# Designing a minibinder for an Algoriphagus methyltransferase domain-containing protein

The target is a methyltransferase domain-containing protein from Algoriphagus.

Target sequence: MKDPRYHWEEVYQTKDSTKVGWFQSKPEKSLSCIHKIDLPKDVRIIDVGGGDSLLVDHLLDEGYKGLHVLDISNGALKNAQNRLASKSSQVFWHAQDILQGLDPSLKFDLWHDRAAFHFFTEEKDQIRYREIVSASLNKGGFFIIGTFSPKGPNTCSGLPICQYSIAALSHFFSKSFRLFEGFNYDHITPSGSIQNYSMAILRRR

Starting minibinder: MSSNPEKDESLRMSLNLIDVFLEEFKEAFEKKGDKEEWEKFKKLMEKLKKRAEEEGGGKYVTLTEEEFDEFFDFIHKMFD

Predicted structure:
């Protein structure tokens, strides 16, 4: 894969955030998964590859206090910070490549990833990501992951992606995680195209 | 023998997941043509689905450790 930071900085610098294919005015499926888990409001939550997603806005409104957003694009994180204004000081922002790992002292109770993991098309990167999420979640913590399904697209933003079924996600993460729940859904892009997703909730052993 | 409630909950499978796996495994077996393994998997899932209807209010089922191991053996074989 070419330098992903350059690609994503260009996207967030030049495109209207409400018109990209992954835009959601309300991230209903992610919120539904989080509500089903029903965690205390002071737990640590990280949104990996969150970009300028509105998920953090909704979680702040719901009273969650331990919010982290990670993205490789500093421009995406700046967009979200500007949108949140004074509320942005309640969020921990990480402008970095997730494959470089997180501070070992940071442990989370919820790890959310929608459409970020599936950009890792090389096995070594997939395994590295698996090591990081396994090490970064507390025992009993939850891992919510959404990827394009086998019935969805095989590219996103002009980049190749890996598709996953629910069984494939369960299998790939099975050493450290048990499958808690899973489902497929259709995301309708702003342009009206249909992207089928697999979304799984996994629990750390 | 353990009576740990957290362990018992980790062996729980929702009726929705049973339906998801039935669909995913059927598609995989049609591609491979392995009817015998599909019938074994289907029999396990149908057993669990019936138990969920009788015991879990039609929402979930708790697997025995043997059933859980059998289930993961099927997943492992599929993705080997």
């Amino acid at each position: 894969m070419k330098d992903p930071r350059y690609h994503w900085e260009e996207v967030y610098q030049t495109k209207d955030s409400t018109k990209v294919g992954w835009f959601q005015s309300k991230p209903e499926k992610s919120l539904s998964c989080i509500h089903k888990i029903d965690l205390p409001k002071d737990v640590r939550i990280i949104d990996v590859g969150g970009g300028d997603s509105l998920l953090v806005d909704h979680l702040l409104d719901e009273g969650y206090k331990g919010l982290h957003v990670l993205d490789i694009s500093n421009g995406a994180l700046k967009n979200a910070q500007n949108r949140l204004a004074s509320k942005s000081s309640q969020v921990f922002w990480h402008a970095q490549d997730i494959l470089q790992g997180l501070d070992p002292s940071l442990k989370f109770d919820l790890w959310h990833d929608r459409a970020a993991f599936h950009f890792f098309t090389e096995e070594k990167d997939q395994i590295r990501y698996r090591e990081i999420v396994s090490a970064s979640l507390n025992k009993g913590g939850f891992f919510i992951i959404g990827t394009f399904s086998p019935k969805g697209p095989n590219t996103c933003s002009g980049l190749p992606i890996c598709q996953y079924s629910i069984a494939a996600l369960s299998h790939f993460f099975s050493k450290s995680f048990r499958l808690f729940e899973g489902f497929n859904y259709d995301h309708i892009t702003p342009s009206g195209s249909i992207q089928n997703y697999s979304m799984a909730i996994l629990r750390r052993r | 023998m353990s009576s740990n409630p957290e362990k018992d909950e980790s062996l729980r499978m929702s009726l929705n997941l049973i339906d998801v796996f039935l669909e995913e495994f059927k598609e995989a077996f049609e591609k491979k043509g392995d009817k015998e393994e599909w019938e074994k998997f289907k029999k396990l899932m149908e057993k669990l689905k019936k138990r969920a209807e009788e015991e879990g209010g039609g929402k979930y089922v708790t697997l025995t450790e043997e059933e859980f191991d059998e289930f993961f053996d099927f997943i492992h074989k599929m993705f080997d």

Every structure and binding outcome here comes from prediction, and none has been measured.

## Near target E181 and beyond the interface

The first mutant is N16W, in the binder's first helix. N16 hydrogen bonds to target E181 and to the backbone of G182. The substitution may render the binder less potent than the working design, which for now is the starting sequence. W16 only grazes G182 and F183. The large indole probably cannot reproduce the hydrogen bonds of the small amide, and it finds little packing in return.

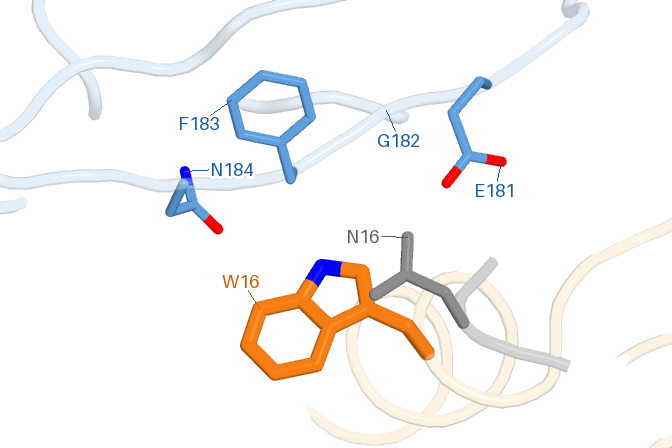
N16W beside target E181, G182, F183 and N184, with the old side chain gray, the new one orange and target residues blue. Each close-up shows one of several predicted models, with close polar atoms joined by dashes; the text goes by what most predictions agree on, which may be fewer bonds.

S3P changes a loop residue near the binder's N terminus that has no lasting contact with the target. With it included, the binder is predicted to track the working design closely. P3 also stays clear of the target, so its stiffer backbone probably matters little. The serine stays.

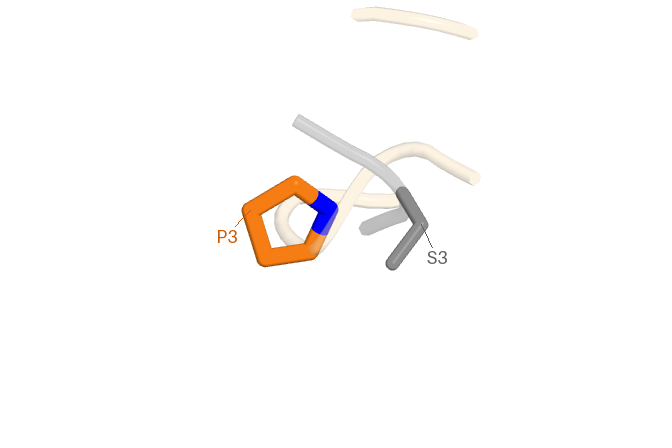
S3P, with no target residue near enough to draw.

D73E lengthens an acidic side chain in the binder's third helix that does not engage the target. All told, the mutant is predicted to bind about as before. E73 keeps the charge and finds no partner either, and the substitution is set aside.

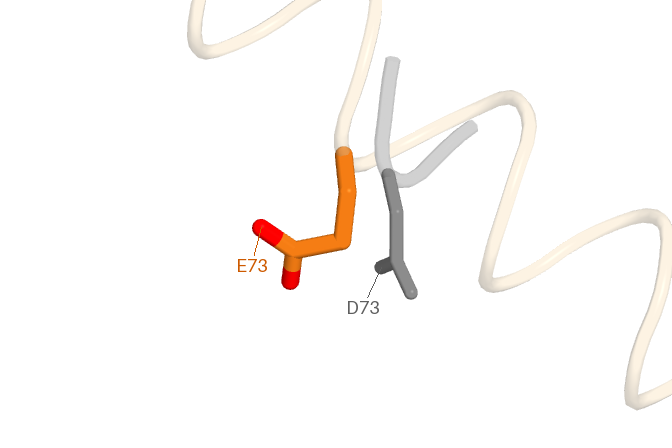
D73E, with no target residue in range.

L44F places an aromatic ring in the binder's second helix, where the leucine is off the interface. This may leave the binder about as potent as the working design. F44 makes no target contact, and the fold seems to accommodate it. It is not adopted.

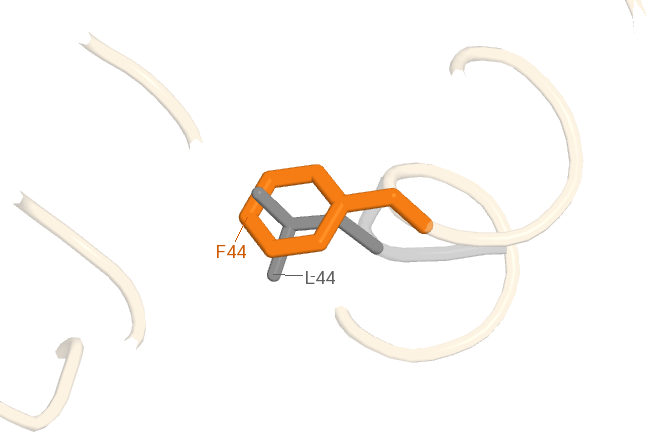
L44F, with no target residue close by.

## The first helix against the target

The next mutant combines V20F and E24Y. Binder V20 rests against target I166, while E24 lies against S165 and I166 and hydrogen bonds to the backbone of I166 and A167. With both substitutions, the binder is expected to underperform the working design.

F20 still meets I166, but Y24 merely brushes S165. Binder D8, E9 and S10 pick up contacts with target R178 and R203, while N16 loses its bond to G182, and E23 and E27 lose their salt bridges to K151. A carboxylate is well suited to accepting hydrogen bonds from backbone NH groups, so losing E24 is a plausible cause. The extra bulk at position 20 could also be responsible.

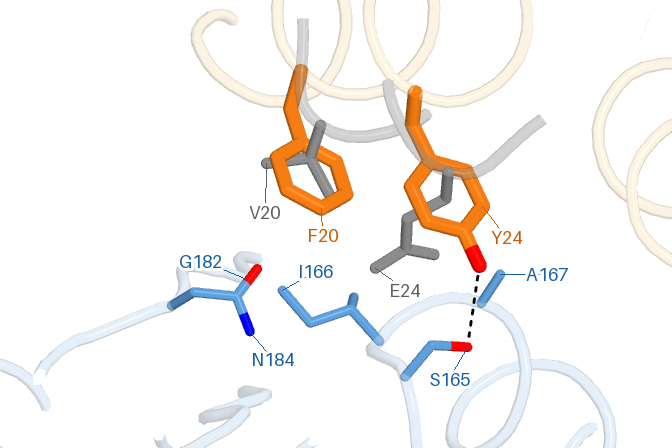
V20F and E24Y near target S165, I166, A167, G182 and N184.

L17R replaces a binder leucine that sits against target L179, E181 and G182. All told, this mutant is predicted to bind far more weakly. It yields no reliable bound structure, so its contacts cannot be read. The likely explanation is that a long, charged side chain fits poorly in a close, partly nonpolar site, even with E181 nearby.

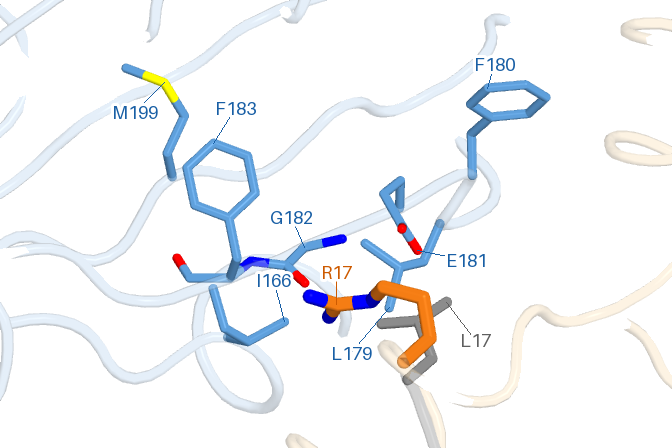
L17R laid onto the earlier design's pose, among target I166, L179, F180, E181, G182, F183 and M199.

E27L removes the charge from a binder residue that forms a salt bridge with target K151. It may leave the binder roughly as potent as the working design. L27 has no persistent target contact, which suggests that the bridge contributes little.

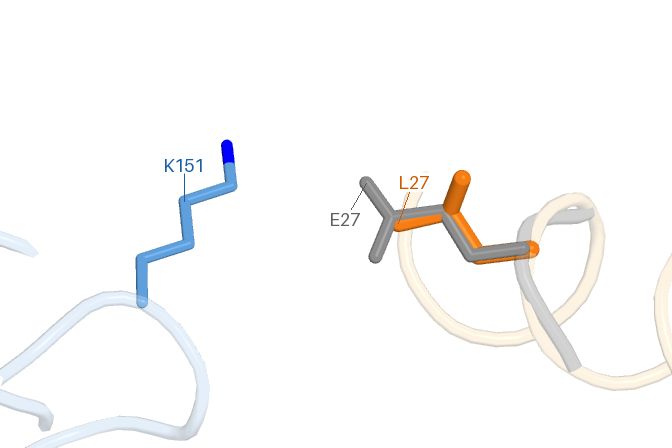
E27L near target K151.

E27N exchanges the same partner of K151 for a neutral, polar residue. With it, the binder is expected to keep pace with the working design. N27 does not engage the target either. Salt bridges exposed to water often add little, because the separated charges are already well solvated, and that would fit both mutants. E27 remains.

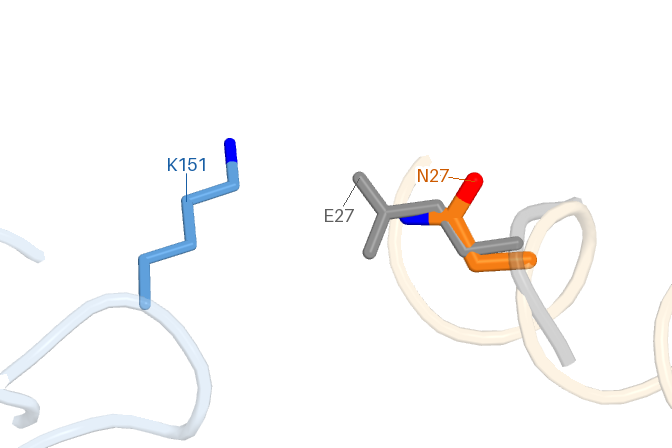
E27N near target K151.

## The third helix and first strand

H76T alters a residue in the binder's third helix that only skims target H171. All told, the mutant is predicted to bind much as the working design does. T76 loses that faint contact, which was probably worth little, and the histidine is retained.

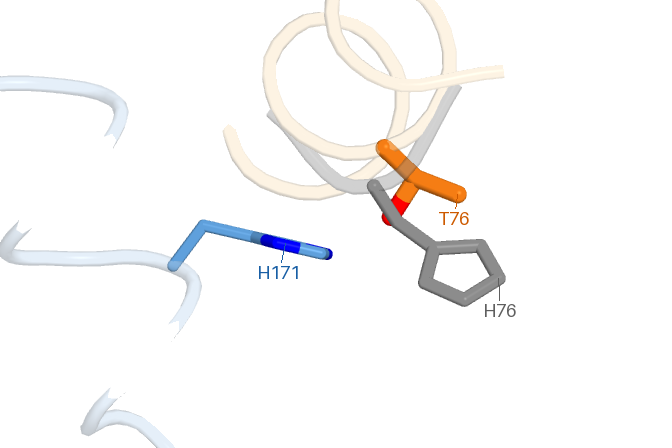
H76T beside target H171.

F68I, in the same helix, replaces a ring that lies against target R178. The substitution may render the binder less potent than the working design. I68 makes no lasting target contact. Elsewhere, binder F25 meets A167, but N16 loses its bond to E181 and E27 its bridge to K151. A flat aromatic ring can lie along an arginine side chain, and the shorter, branched isoleucine probably cannot reach.

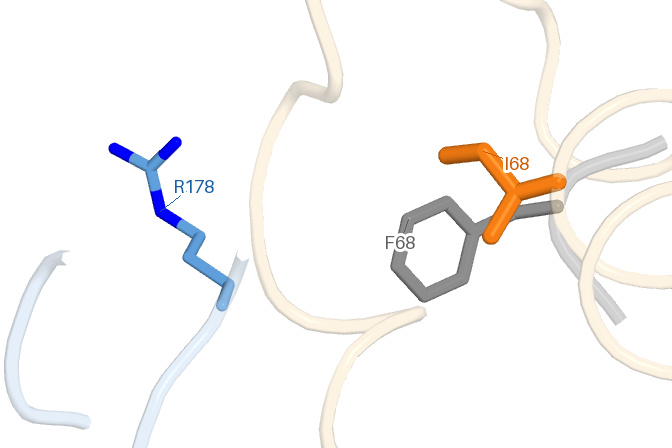
F68I beside target R178.

F68Y adds a hydroxyl to that same ring beside R178. With this substitution, the binder is predicted to outbind the working design. Y68 keeps the R178 contact and hydrogen bonds to the backbone of target L179. Binder S10 and L11 also engage R178, and S14 forms a backbone-to-backbone hydrogen bond with F180, although the E24 contact with S165 and the E27 salt bridge lapse. The hydroxyl probably anchors the ring and helps seat the binder along the target's strand. F68Y enters the working design.

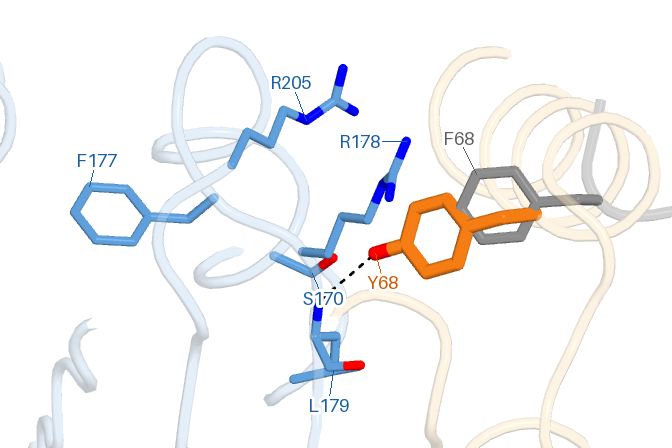
F68Y among target S170, F177, R178, L179 and R205.

M13G removes a side chain from the binder's first strand that lightly contacts target L179 and F180. All told, the mutant is predicted to bind more weakly. G13 has no stable contact, but so small a loss hardly explains the result. Glycine is flexible and a poor strand former, so it may loosen the segment next to S14.

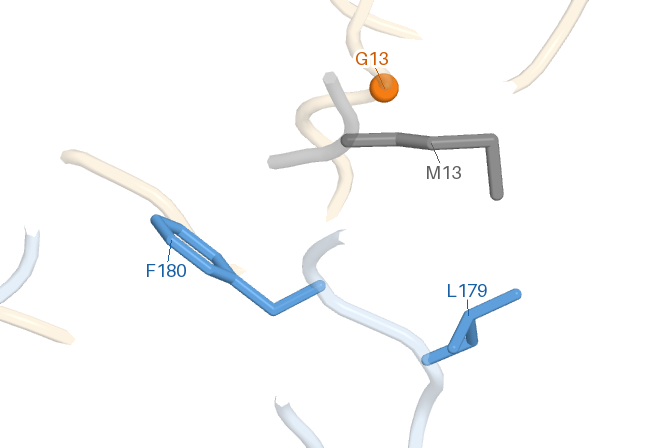
M13G near target L179 and F180.

The next mutant pairs R12Q with F72E. R12, in the binder's first strand, grazes target L179 and F180, while F72, in its third helix, rests on H171 and S174. Together the substitutions may render the binder more potent than the working design.

Q12 now lies against F180, E72 forms a salt bridge with target R205, and binder H76 gains a hydrogen bond to H171. Trading two positions toward negative charge plausibly suits a surface bearing R178, R203 and R205. Neither substitution is tested alone, so the credit cannot be divided. Both are carried forward.

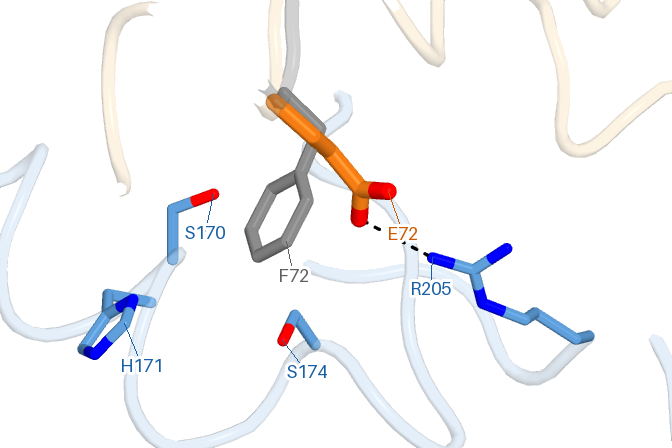
F72E among target S170, H171, S174 and R205.

Y68L replaces the binder tyrosine that contacts R178 and bonds to the L179 backbone. With it, the binder is expected to fall behind the working design. L68 holds neither contact. The binder also loses its links from E9 to R203, S10 to R178 and Q12 to F180, while E24 regains S165 and E27 regains K151. Leucine and isoleucine both lose R178, whereas phenylalanine and tyrosine reach it, so the site seems to need a ring. Y68 stays.

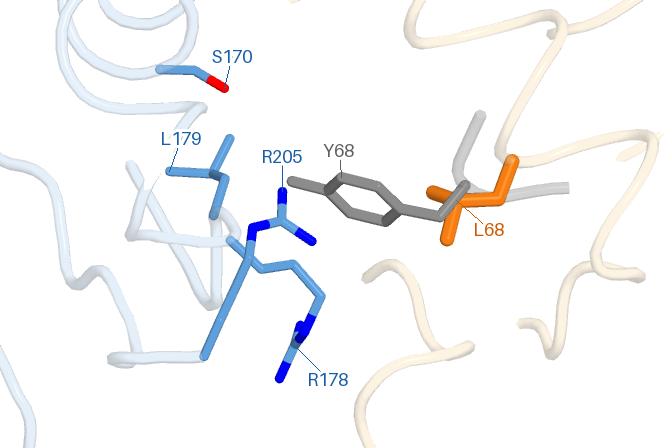
Y68L near target S170, R178, L179 and R205.

## Around target A167 and the arginine patch

S10A and F79M are made together. S10, in a binder loop, hydrogen bonds to target R178 and touches R203, while F79, at the end of the third helix, covers A167, A168 and H171. All told, the mutant is predicted to bind about the same as the working design.

M79 covers the same residues, as a flexible nonpolar side chain can. A10 leaves the target, the salt bridges from binder D8 to R178 and E9 to R203 disappear, and I75 loses H171. These contacts may be dispensable, though the two substitutions could also offset each other. Neither is kept.

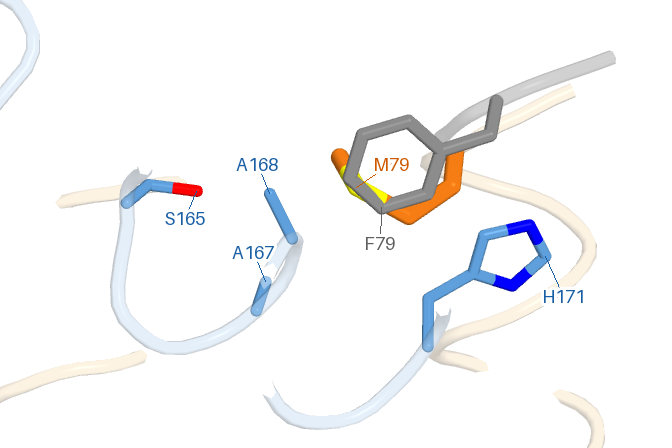
F79M near target S165, A167, A168 and H171.

F21L shrinks a residue in the binder's first helix that contacts target I166, A167 and L179. With it, the binder is predicted to outbind the working design. L21 itself only brushes L179, but binder F71 now reaches L179 and M78 reaches A167, while H76 loses its bond to H171. The smaller side chain may let the third helix settle closer to the target. F21L is kept.

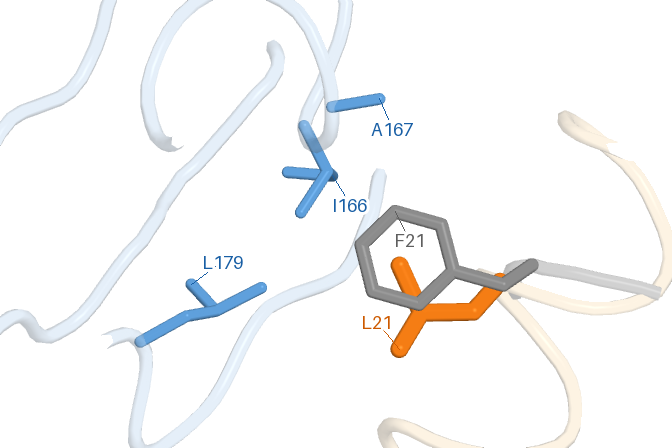
F21L near target I166, A167 and L179.

## The whole interface

The best design carries R12Q, F21L, F68Y and F72E. It is predicted to bind far more strongly than the starting design, and its interface is modelled with confidence.

Final minibinder: MSSNPEKDESLQMSLNLIDVLLEEFKEAFEKKGDKEEWEKFKKLMEKLKKRAEEEGGGKYVTLTEEEYDEFEDFIHKMFD

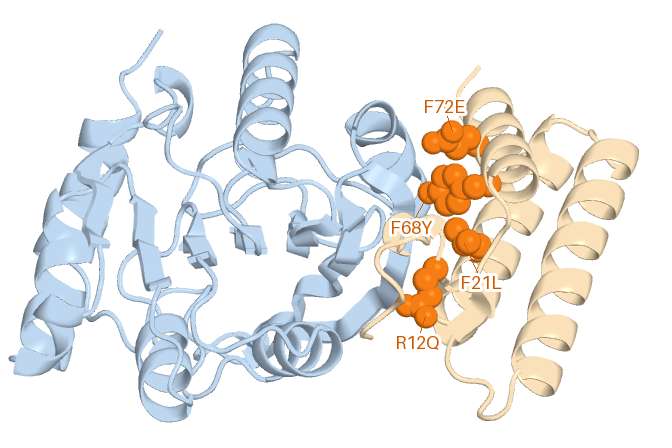
The final complex, with the target pale blue, the binder pale orange and the side chains that differ from the start as orange spheres.

The predictions favor a binder that grips the target strand from R178 to E181. Binder position 68 needs an aromatic ring against R178, preferably tyrosine, whose hydroxyl can reach the L179 backbone. Position 17 suits a nonpolar residue such as leucine, and S14 bonds to the F180 backbone and to E181. Q12 against F180 and E72 opposite R205 are favored as a pair.

Around target I166, A167 and H171, the models favor nonpolar cover from binder V20, I75, M78 and F79, with E24 bonding to the target backbone. Position 21 does better with leucine than phenylalanine, apparently because its neighbors can then make contact. Positions 3, 27, 44, 73 and 76 tolerate the substitutions tried, and the salt bridge from E27 to K151 appears optional.

The predictions argue most strongly against arginine at position 17. They also disfavor tryptophan at 16, glycine at 13, leucine or isoleucine at 68, and aromatic rings at 20 and 24 together.